The starting design was a 77-residue minibinder of three helices, modelled against the cell division protein ZapA from Bacteroidota. It could not be placed on the target with any confidence. All structures and binding outcomes described here were computed, and none was tested by experiment.

Target sequence: MKHITVLIAGRPYPLKIDVADEPAIRKIVKEVNEKINRFQLTYTNKDKQDCLSMALLTYAVDLHKAKTSGGNDPALSGKLFQLEALLDQVLD

Starting binder sequence: SSESLSEEAAELLSEMRGGSREFIKLIIVIIAAADLAEDLAENPDDEDKEELRELLRAIMRIILEVLREMEEEEESS

Computed backbone of the complex, before any changes:
Amino acid sequence: MKHITVLIAGRPYPLKIDVADEPAIRKIVKEVNEKINRFQLTYTNKDKQDCLSMALLTYAVDLHKAKTSGGNDPALSGKLFQLEALLDQVLD
Amino acid sequence: SSESLSEEAAELLSEMRGGSREFIKLIIVIIAAADLAEDLAENPDDEDKEELRELLRAIMRIILEVLREMEEEEESS
């Protein structure tokens, strides 16, 4: 396990990851930050919470579409739906 | 002991060996959302703080179960 620090939405987070995963995680973190930053630049009248909620919903939908195409698990789809509903309540 | 919601999200990421890019992206955004939710609950008089934390914990538990089920499915197919 390796300790790294990544920036997510401008804030530092220490992570403990497998060394083999580090290059992939850093690339994915960069892509996520670009998505969040694009929302912040596009919707300048929306606060950071709204932009994070939009990014979160986008990726949850993408994950759901990926699982539906590769093999449908009704328990997985139900958990993703619950996640979207719960996150909407938290991020108000 | 209780951990902060952002620490729980970061631990979830550390457990995601072999996870799909879509899962990893989702977890990374959850880390930032959990941290923001804790910032919003900085007001010590705000009873919504505990409700927000419990909701985020429930979300994180669901995601962890989903990720473990997906890893088991990939190994068996």
């Amino acid at each position: 396990m390796k300790h790294i620090t990544v920036l997510i939405a401008g804030r530092p987070y220490p992570l403990k990851i497998d060394v083999a995963d580090e290059p992939a995680i850093r690339k994915i973190v960069k892509e996520v930050n670009e998505k969040i930053n694009r929302f912040q630049l596009t919707y300048t009248n929306k606060d950071k919470q709204d932009c994070l909620s939009m990014a979160l919903l986008t990726y949850a939908v993408d994950l759901h579409k990926a699982k539906t195409s590769g093999g449908n698990d009704p328990a997985l789809s139900g958990k993703l739906f619950q996640l979207e509903a719960l996150l909407d309540q938290v991020l108000d | 002991s209780s951990e902060s919601l952002s620490e729980e999200a970061a631990e979830l990421l550390s457990e995601m060996r072999g996870g799909s890019r879509e899962f990893i992206k989702l977890i990374i955004v959850i880390i930032a959302a959990a941290d923001l939710a804790e910032d919003l609950a900085e007001n010590p008089d705000d009873e919504d703080k505990e409700e927000l934390r419990e909701l985020l914990r429930a979300i994180m538990r669901i995601i962890l179960e989903v990720l473990r089920e997906m890893e088991e499915e990939e190994e068996s197919s």

Each round applied several substitutions to the running best, initially the starting design. Substitutions always refer to binder residues.

Round 1 tested Arg21Val+Glu22Gln+Ile28Leu and gave a predicted loss. It removed two charges from helix 2 and changed the branching of a hydrophobic side chain further along. Neither design had a reliable placement, so contacts could not explain the difference.

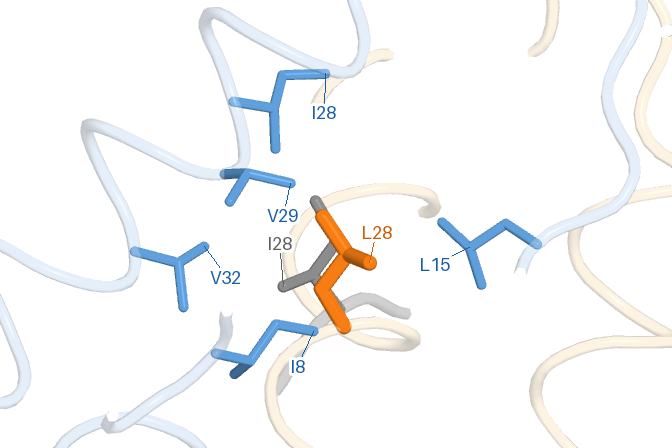
Ile28Leu, with the old side chain in gray, the new one in orange, and target Ile8, Leu15, Ile28, Val29 and Val32 in blue. Throughout, dashed lines are the polar contacts of just the one model drawn; the discussion ignores those that don't recur across predictions.

In round 2, Leu26Met+Ile31Val+Asp39Ser lowered predicted affinity. On helix 2, one hydrophobic side chain became more flexible, another became smaller, and an acid gave way to a hydroxyl. The binding mode remained unresolved.

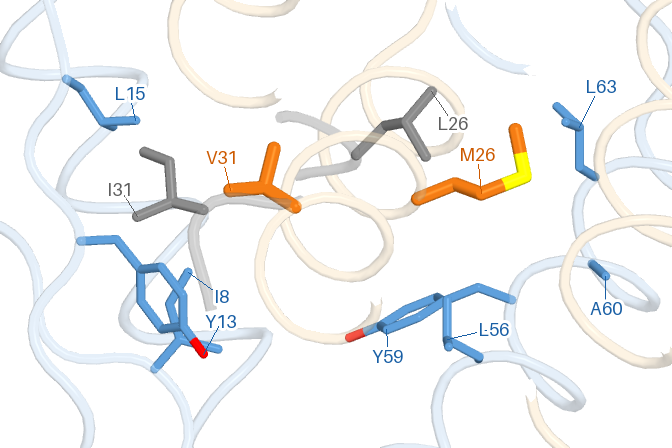
Leu26Met+Ile31Val, with target residues including Ile8, Tyr13, Tyr59 and Ala60.

The round 3 variant, Arg17Ile+Ser20Trp+Leu52Trp+Ile59Leu, was expected to be a weaker binder than the start. Adding hydrophobic bulk to the first loop and helix 3 did not produce a well-defined interface.

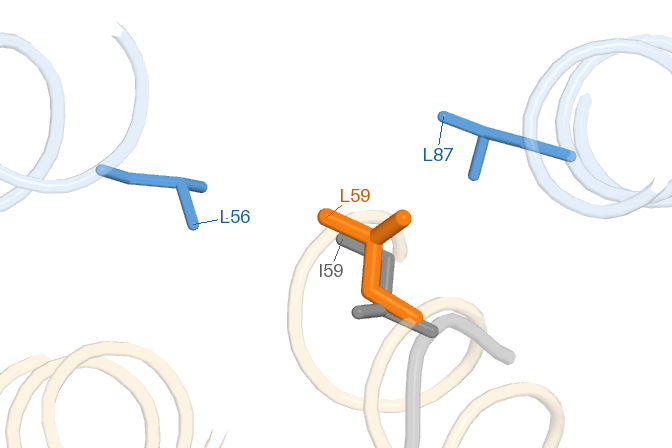
Ile59Leu beside target Leu56 and Leu87, with the old binder superposed on the new pose.

Round 4, Arg17Ser+Phe23Asp+Leu52Lys, also brought a predicted loss. It shortened a loop side chain and exchanged two hydrophobic residues for charged ones, again without yielding dependable contacts to interpret.

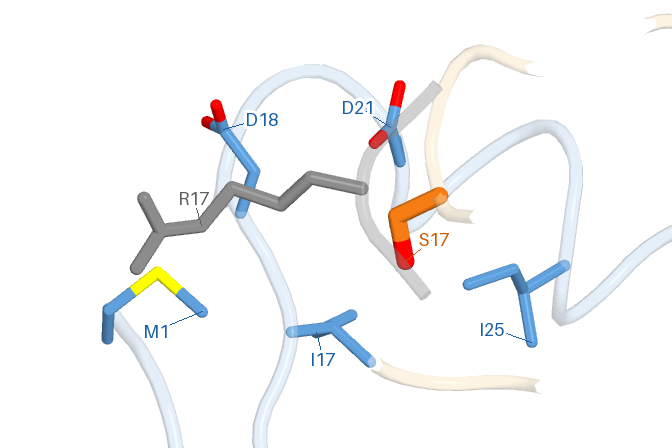
Arg17Ser, with target Met1, Ile17, Asp18, Asp21 and Ile25.

With Ser6Ala+Ile31Lys+Leu56His+Ile62Pro in round 5, predicted affinity was lower. Proline interrupts helical hydrogen bonding and may have disturbed helix 3, but the placement was too uncertain to support a specific explanation. The starting design remained the running best.

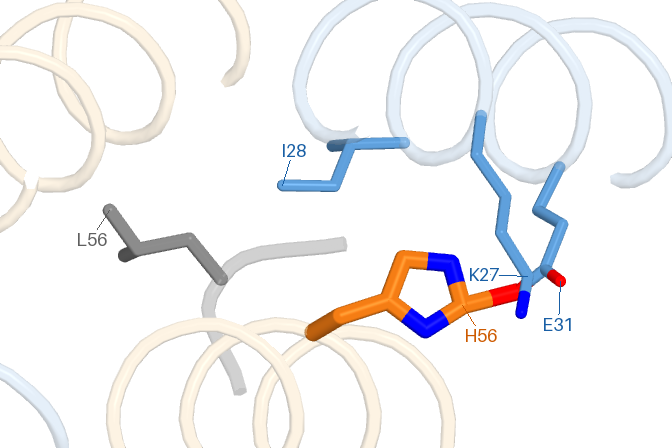
Leu56His beside target Lys27, Ile28 and Glu31, with the old binder superposed on the new pose.

Round 6 introduced Lys25Arg+Leu36Glu+Leu56Phe and produced a large predicted gain. The binder now adopted a well-defined pose. Its Arg25 lay against target Ile28, Val32 and Tyr59 and formed salt bridges with target Glu31 and Asp62. Arginine suits such a site because its aliphatic stem can cover nonpolar surface while its broad guanidinium group engages neighbouring acids.

Binder Glu36 rested against target Lys48, Gln49 and Leu52, bringing a negative charge near a lysine, while binder Phe56 only grazed target Gln49. These contacts suggested larger roles for positions 25 and 36, although no substitution was tested alone. All three were carried forward in the new running best.

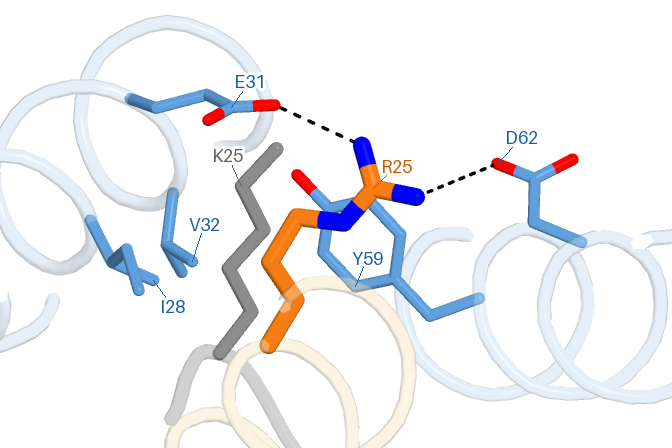
Lys25Arg, with target Ile28, Glu31, Val32, Tyr59 and Asp62.

Round 7 applied Ser14Thr+Leu55Arg+Ile62Met to this design, with a large predicted loss. Binder Leu55 had sat against target Ser53, whereas binder Ser14 and Ile62 had made only marginal contact. The variant had no reliable placement, possibly because a long, charged arginine fitted poorly in the space left by leucine.

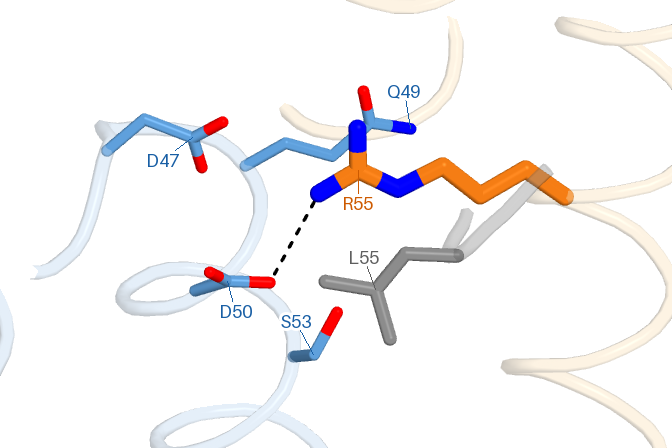
Leu55Arg, with target Asp47, Gln49, Asp50 and Ser53.

In round 8, Glu15Tyr+Phe23Asp+Ala32Leu made predicted affinity much lower. Binder Phe23 had nestled among target Leu76, Lys79, Leu80 and Leu83, and binder Ala32 against target Ile8 and Tyr13. Binder Glu15 had made a backbone hydrogen bond to target Lys79. The pose became uncertain, plausibly because aspartate put a charge into a leucine-rich patch or because leucine crowded a site that had held only a methyl group.

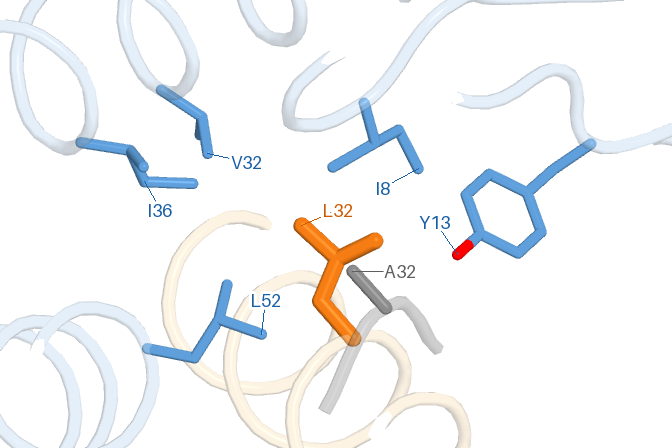
Ala32Leu among target Ile8, Tyr13, Val32, Ile36 and Leu52, with the variant superposed on the earlier pose.

The round 9 design, Asp35Asn+Glu36His+Leu40Met+Leu55Ile, was expected to be a far weaker binder. Binder Asp35 had formed a salt bridge with target Arg11 and a hydrogen bond with target Tyr13, while binder Glu36 had adjoined target Lys48. Removing both acids from this basic region may explain why the binder no longer docked convincingly. The replaced leucines, which had met target Gln49 and Ser53, could also have mattered.

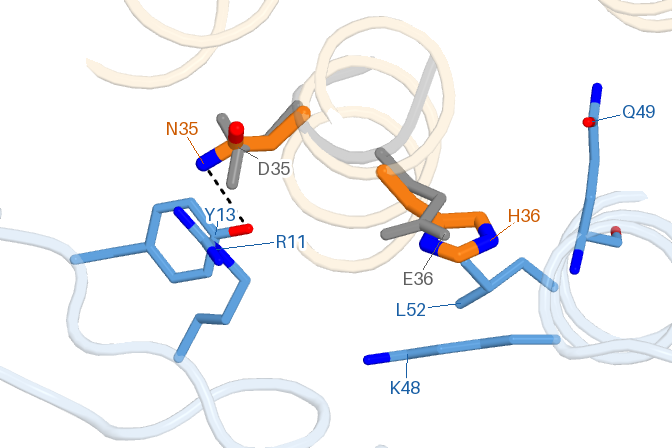
Asp35Asn+Glu36His, with target Arg11, Tyr13, Lys48, Gln49 and Leu52.

Round 10 combined Ala10Leu+Glu36Arg+Leu40Gln+Glu73Asp and gave a large predicted loss. Binder Arg36 hydrogen-bonded to the backbone of target Ala9 but sat close to target Arg11 and Lys48, making charge repulsion a likely cost. Binder Gln40 retained little of the contact with target Gln49. Elsewhere, the salt bridges from binder Arg21 to target Glu31 and from binder Arg25 to target Asp62 disappeared. New packing of binder Leu10 against target Tyr13 and Leu15 did not compensate.

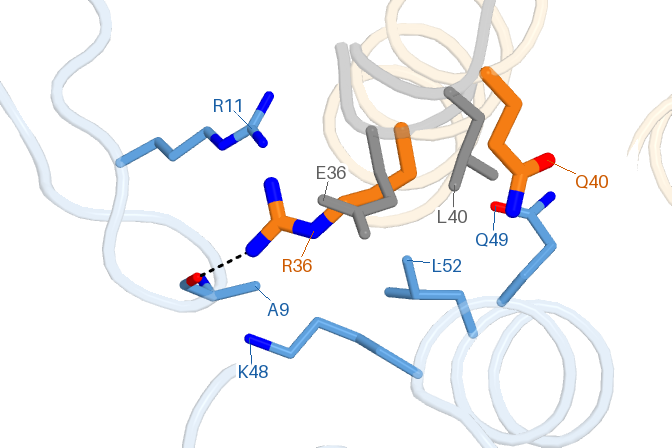
Glu36Arg+Leu40Gln, with target Ala9, Arg11, Lys48, Gln49 and Leu52.

After Glu8Arg+Leu13Phe+Glu69Asp in round 11, predicted affinity was far lower. Binder Glu8 had contacted target Leu86, binder Leu13 had met target Leu15, and binder Glu69 had brushed target His64. No trustworthy pose remained. The charge reversal or the bulkier ring on helix 1 could have been responsible, but the contacts did not distinguish between them.

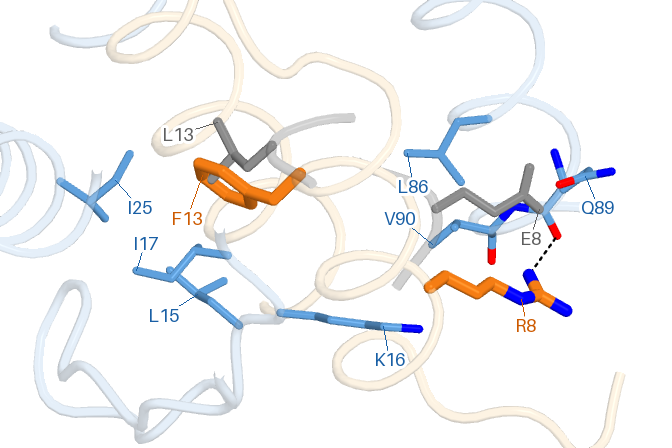
Glu8Arg+Leu13Phe, with target residues including Leu15, Ile17, Leu86 and Val90.

Round 12, Leu5Tyr+Phe56Gln+Leu67Asn, resulted in a large predicted loss. Binder Leu67 had leaned on target Leu83 and Glu84, whereas asparagine found no stable partner. Binder Tyr5 kept contact with target Leu86 but not Val90. The binder shifted, and although its Gln56 hydrogen-bonded to target Glu84, helix 2 lost packing against target Ile8 and the salt bridge from binder Asp35 to target Arg11. The new polar contacts apparently could not replace those given up.

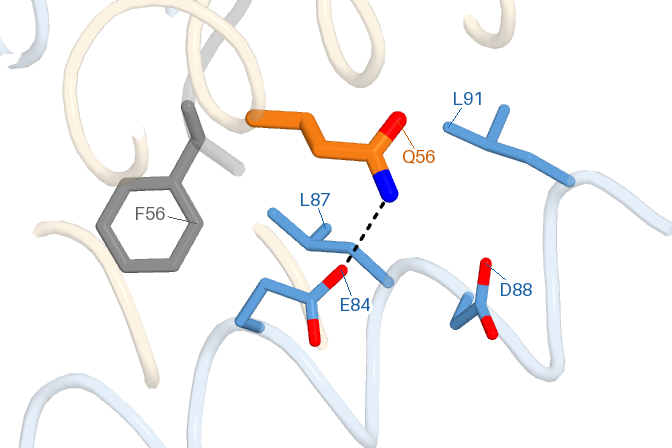
Phe56Gln beside target Glu84, Leu87, Asp88 and Leu91, with the old binder superposed on the new pose.

In round 13, Ala10Gly+Phe56Tyr+Arg57Glu+Arg61Gly was expected to yield a much weaker binder. Binder Tyr56 reached target Leu56, but binder Met60 lost its contact with that residue, and binder positions 57 and 61 no longer met target Leu91. The glycines may also have destabilized helices 1 and 3, since glycine favors a flexible backbone.

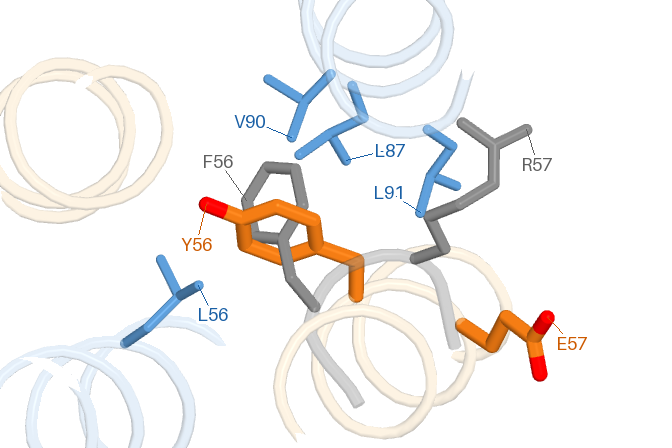
Phe56Tyr+Arg57Glu beside target Leu56, Leu87, Val90 and Leu91, with the old binder superposed on the new pose.

Round 14 tested Glu8Gln+Glu15Leu+Ala33Gly+Asp35Gln, and predicted affinity was much lower. Helix 1 extended its contacts, with binder Leu15 covering target Gln82, Leu83 and Leu86. However, binder Gln35 lacked the aspartate's salt bridge to target Arg11 and hydrogen bond to target Tyr13, and binder Gly33 lost the alanine's close fit against target Leu52 and Leu56. The losses on helix 2 seemed to outweigh the added packing.

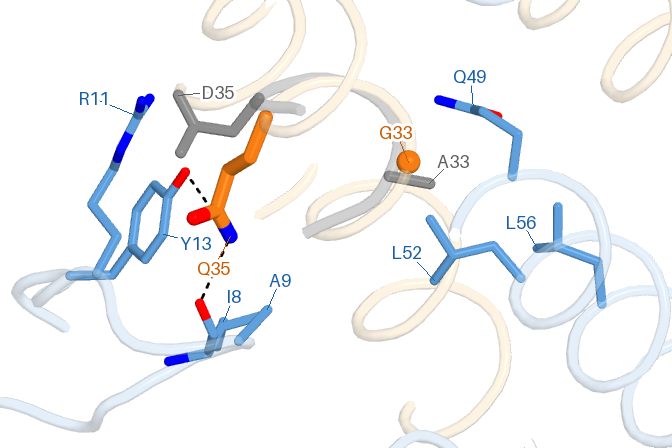
Ala33Gly+Asp35Gln, with target residues including Arg11, Tyr13, Leu52 and Leu56.

Ala9Met+Ile24Lys+Val29Thr, in round 15, led to a large predicted loss. Binder Val29 had been surrounded by target Leu52, Ala55, Leu56 and Tyr59, and binder Ile24 had rested on target Ile28, while binder Ala9 was peripheral. Introducing a hydroxyl and a charge at these nonpolar sites probably contributed to the loss of a defined pose.

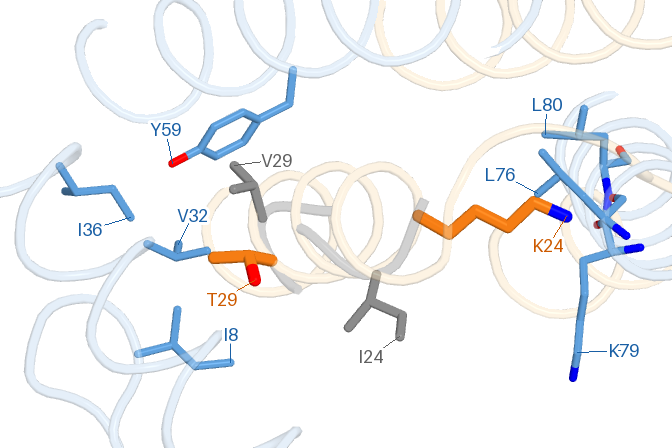
Ile24Lys+Val29Thr with target residues including Val32, Tyr59 and Leu76, the variant superposed on the earlier pose.

The round 16 variant, Ser14Thr+Arg25Lys+Leu26Lys, was expected to be a far weaker binder. It gave up the arginine that had bridged target Glu31 and Asp62, and placed a charge where binder Leu26 had covered target Tyr59 and Ala60. Its placement was uncertain, as in every earlier design with Lys25. This was consistent with a preference for arginine, though the accompanying substitutions might have sufficed.

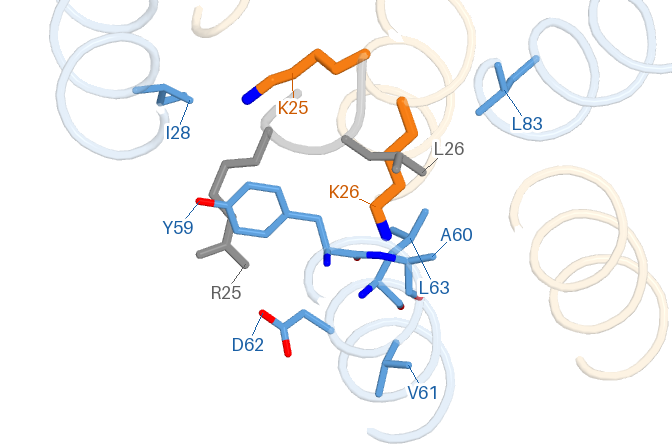
Arg25Lys+Leu26Lys with target residues including Ile28, Tyr59, Ala60 and Asp62, the variant superposed on the earlier pose.

In round 17, Leu13Ala+Met16Gln+Ile31Met sharply lowered predicted affinity. Binder Leu13 had contacted target Leu15, binder Met16 had lain against target Asp21 and Ile25, and binder Ile31 against target Ile8 and Tyr13. The variant could not be positioned reliably, perhaps because smaller, more polar or more flexible side chains covered this largely hydrophobic surface less well.

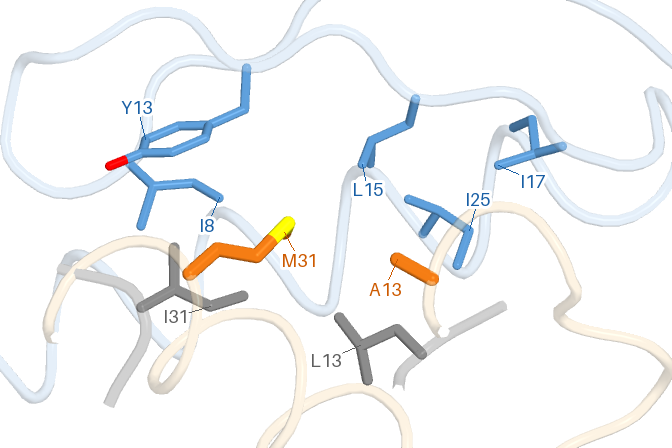
Leu13Ala+Ile31Met, with target Ile8, Tyr13, Leu15, Ile17 and Ile25.

Round 18 introduced Leu5Phe+Arg21Ile+Asp39Asn+Arg57Asn, for a large predicted loss. Binder Arg21 had paired with target Glu31, and binder Asp39 with target Arg11. Neutral replacements cannot form these salt bridges, which may be why no clear pose emerged. Enlarging binder Leu5, beside target Leu86 and Val90, was another possible cause. The round 6 design remained the running best.

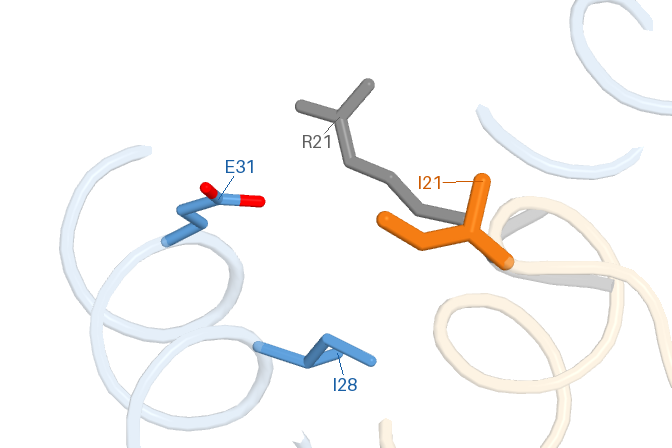
Arg21Ile, with target Ile28 and Glu31.

Round 19 tested Ala10Met+Ile24Met+Val66Leu+Ser77Gln and gave a predicted gain. Where binder Ala10 had only skimmed the surface, methionine lay across target Tyr13, Pro14 and Leu15. Binder Met24 preserved the contact with target Ile28, binder Leu66 met target Ala60 instead of His64, and binder Gln77 made no persistent contact. Elsewhere, binder Met16, Val29 and Ile63 gained contacts with target Lys79, Val32 and Ala60, respectively. Fuller hydrophobic coverage was a plausible explanation, though no single substitution could be credited. All four were retained.

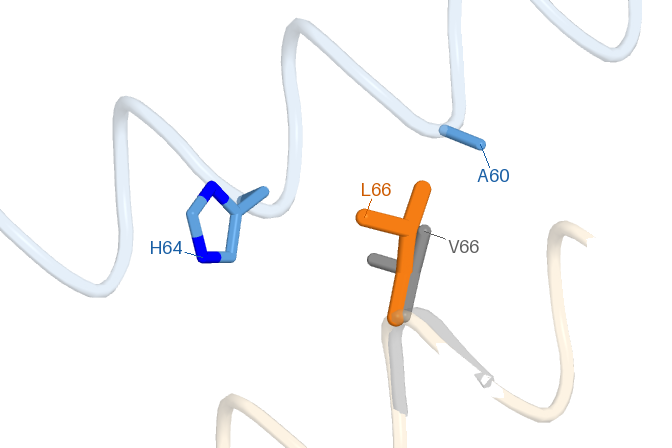
Val66Leu, with target Ala60 and His64.

The round 19 design was the best overall, with far higher predicted affinity than the start and a confidently modelled interface. It carried Ala10Met+Ile24Met+Lys25Arg+Leu36Glu+Leu56Phe+Val66Leu+Ser77Gln.

Final binder sequence: SSESLSEEAMELLSEMRGGSREFMRLIIVIIAAADEAEDLAENPDDEDKEELRELFRAIMRIILELLREMEEEEESQ

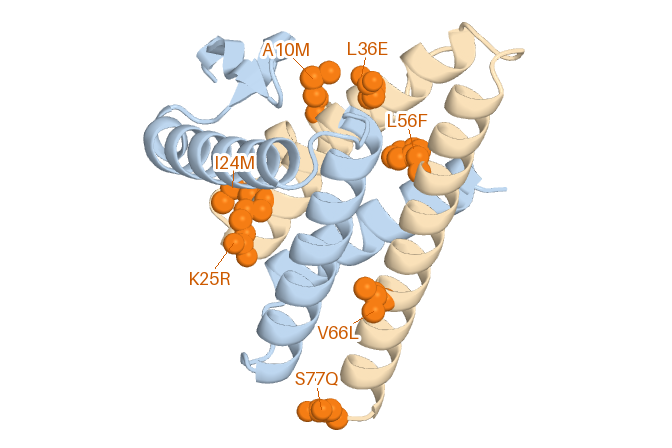
The whole final complex, with the target in pale blue, the binder in pale orange, and side chains that differ from the start as orange spheres.

Taken together, the predictions favored a hydrophobic helix 2 with matched charges near each end. At one end, binder Arg21 and Arg25 engaged the acidic patch of target Glu31 and Asp62. At the other, binder Asp35, Glu36 and Asp39 paired with target Arg11, and in the final design Glu36 also formed a salt bridge with target Lys48. The binder's nonpolar surface included an aromatic Phe23 against target Leu76, Leu80 and Leu83, aliphatic Leu26 and Val29 around target Tyr59, and small alanines at positions 32 and 33.

On the flanking helices, the predictions favored mostly nonpolar contacts: binder Met10 and Leu13 on the target strand around Leu15, and binder Phe56, Ile59, Met60, Ile63, Leu64 and Leu67 along the surface formed by target Leu56, Leu83, Leu87 and Leu91. They disfavored variants that neutralized or reversed the paired charges, put polar residues at hydrophobic contacts, or introduced glycine into helices, even when contacts were gained elsewhere. Because substitutions were always made in groups, these preferences for individual positions remained inferences.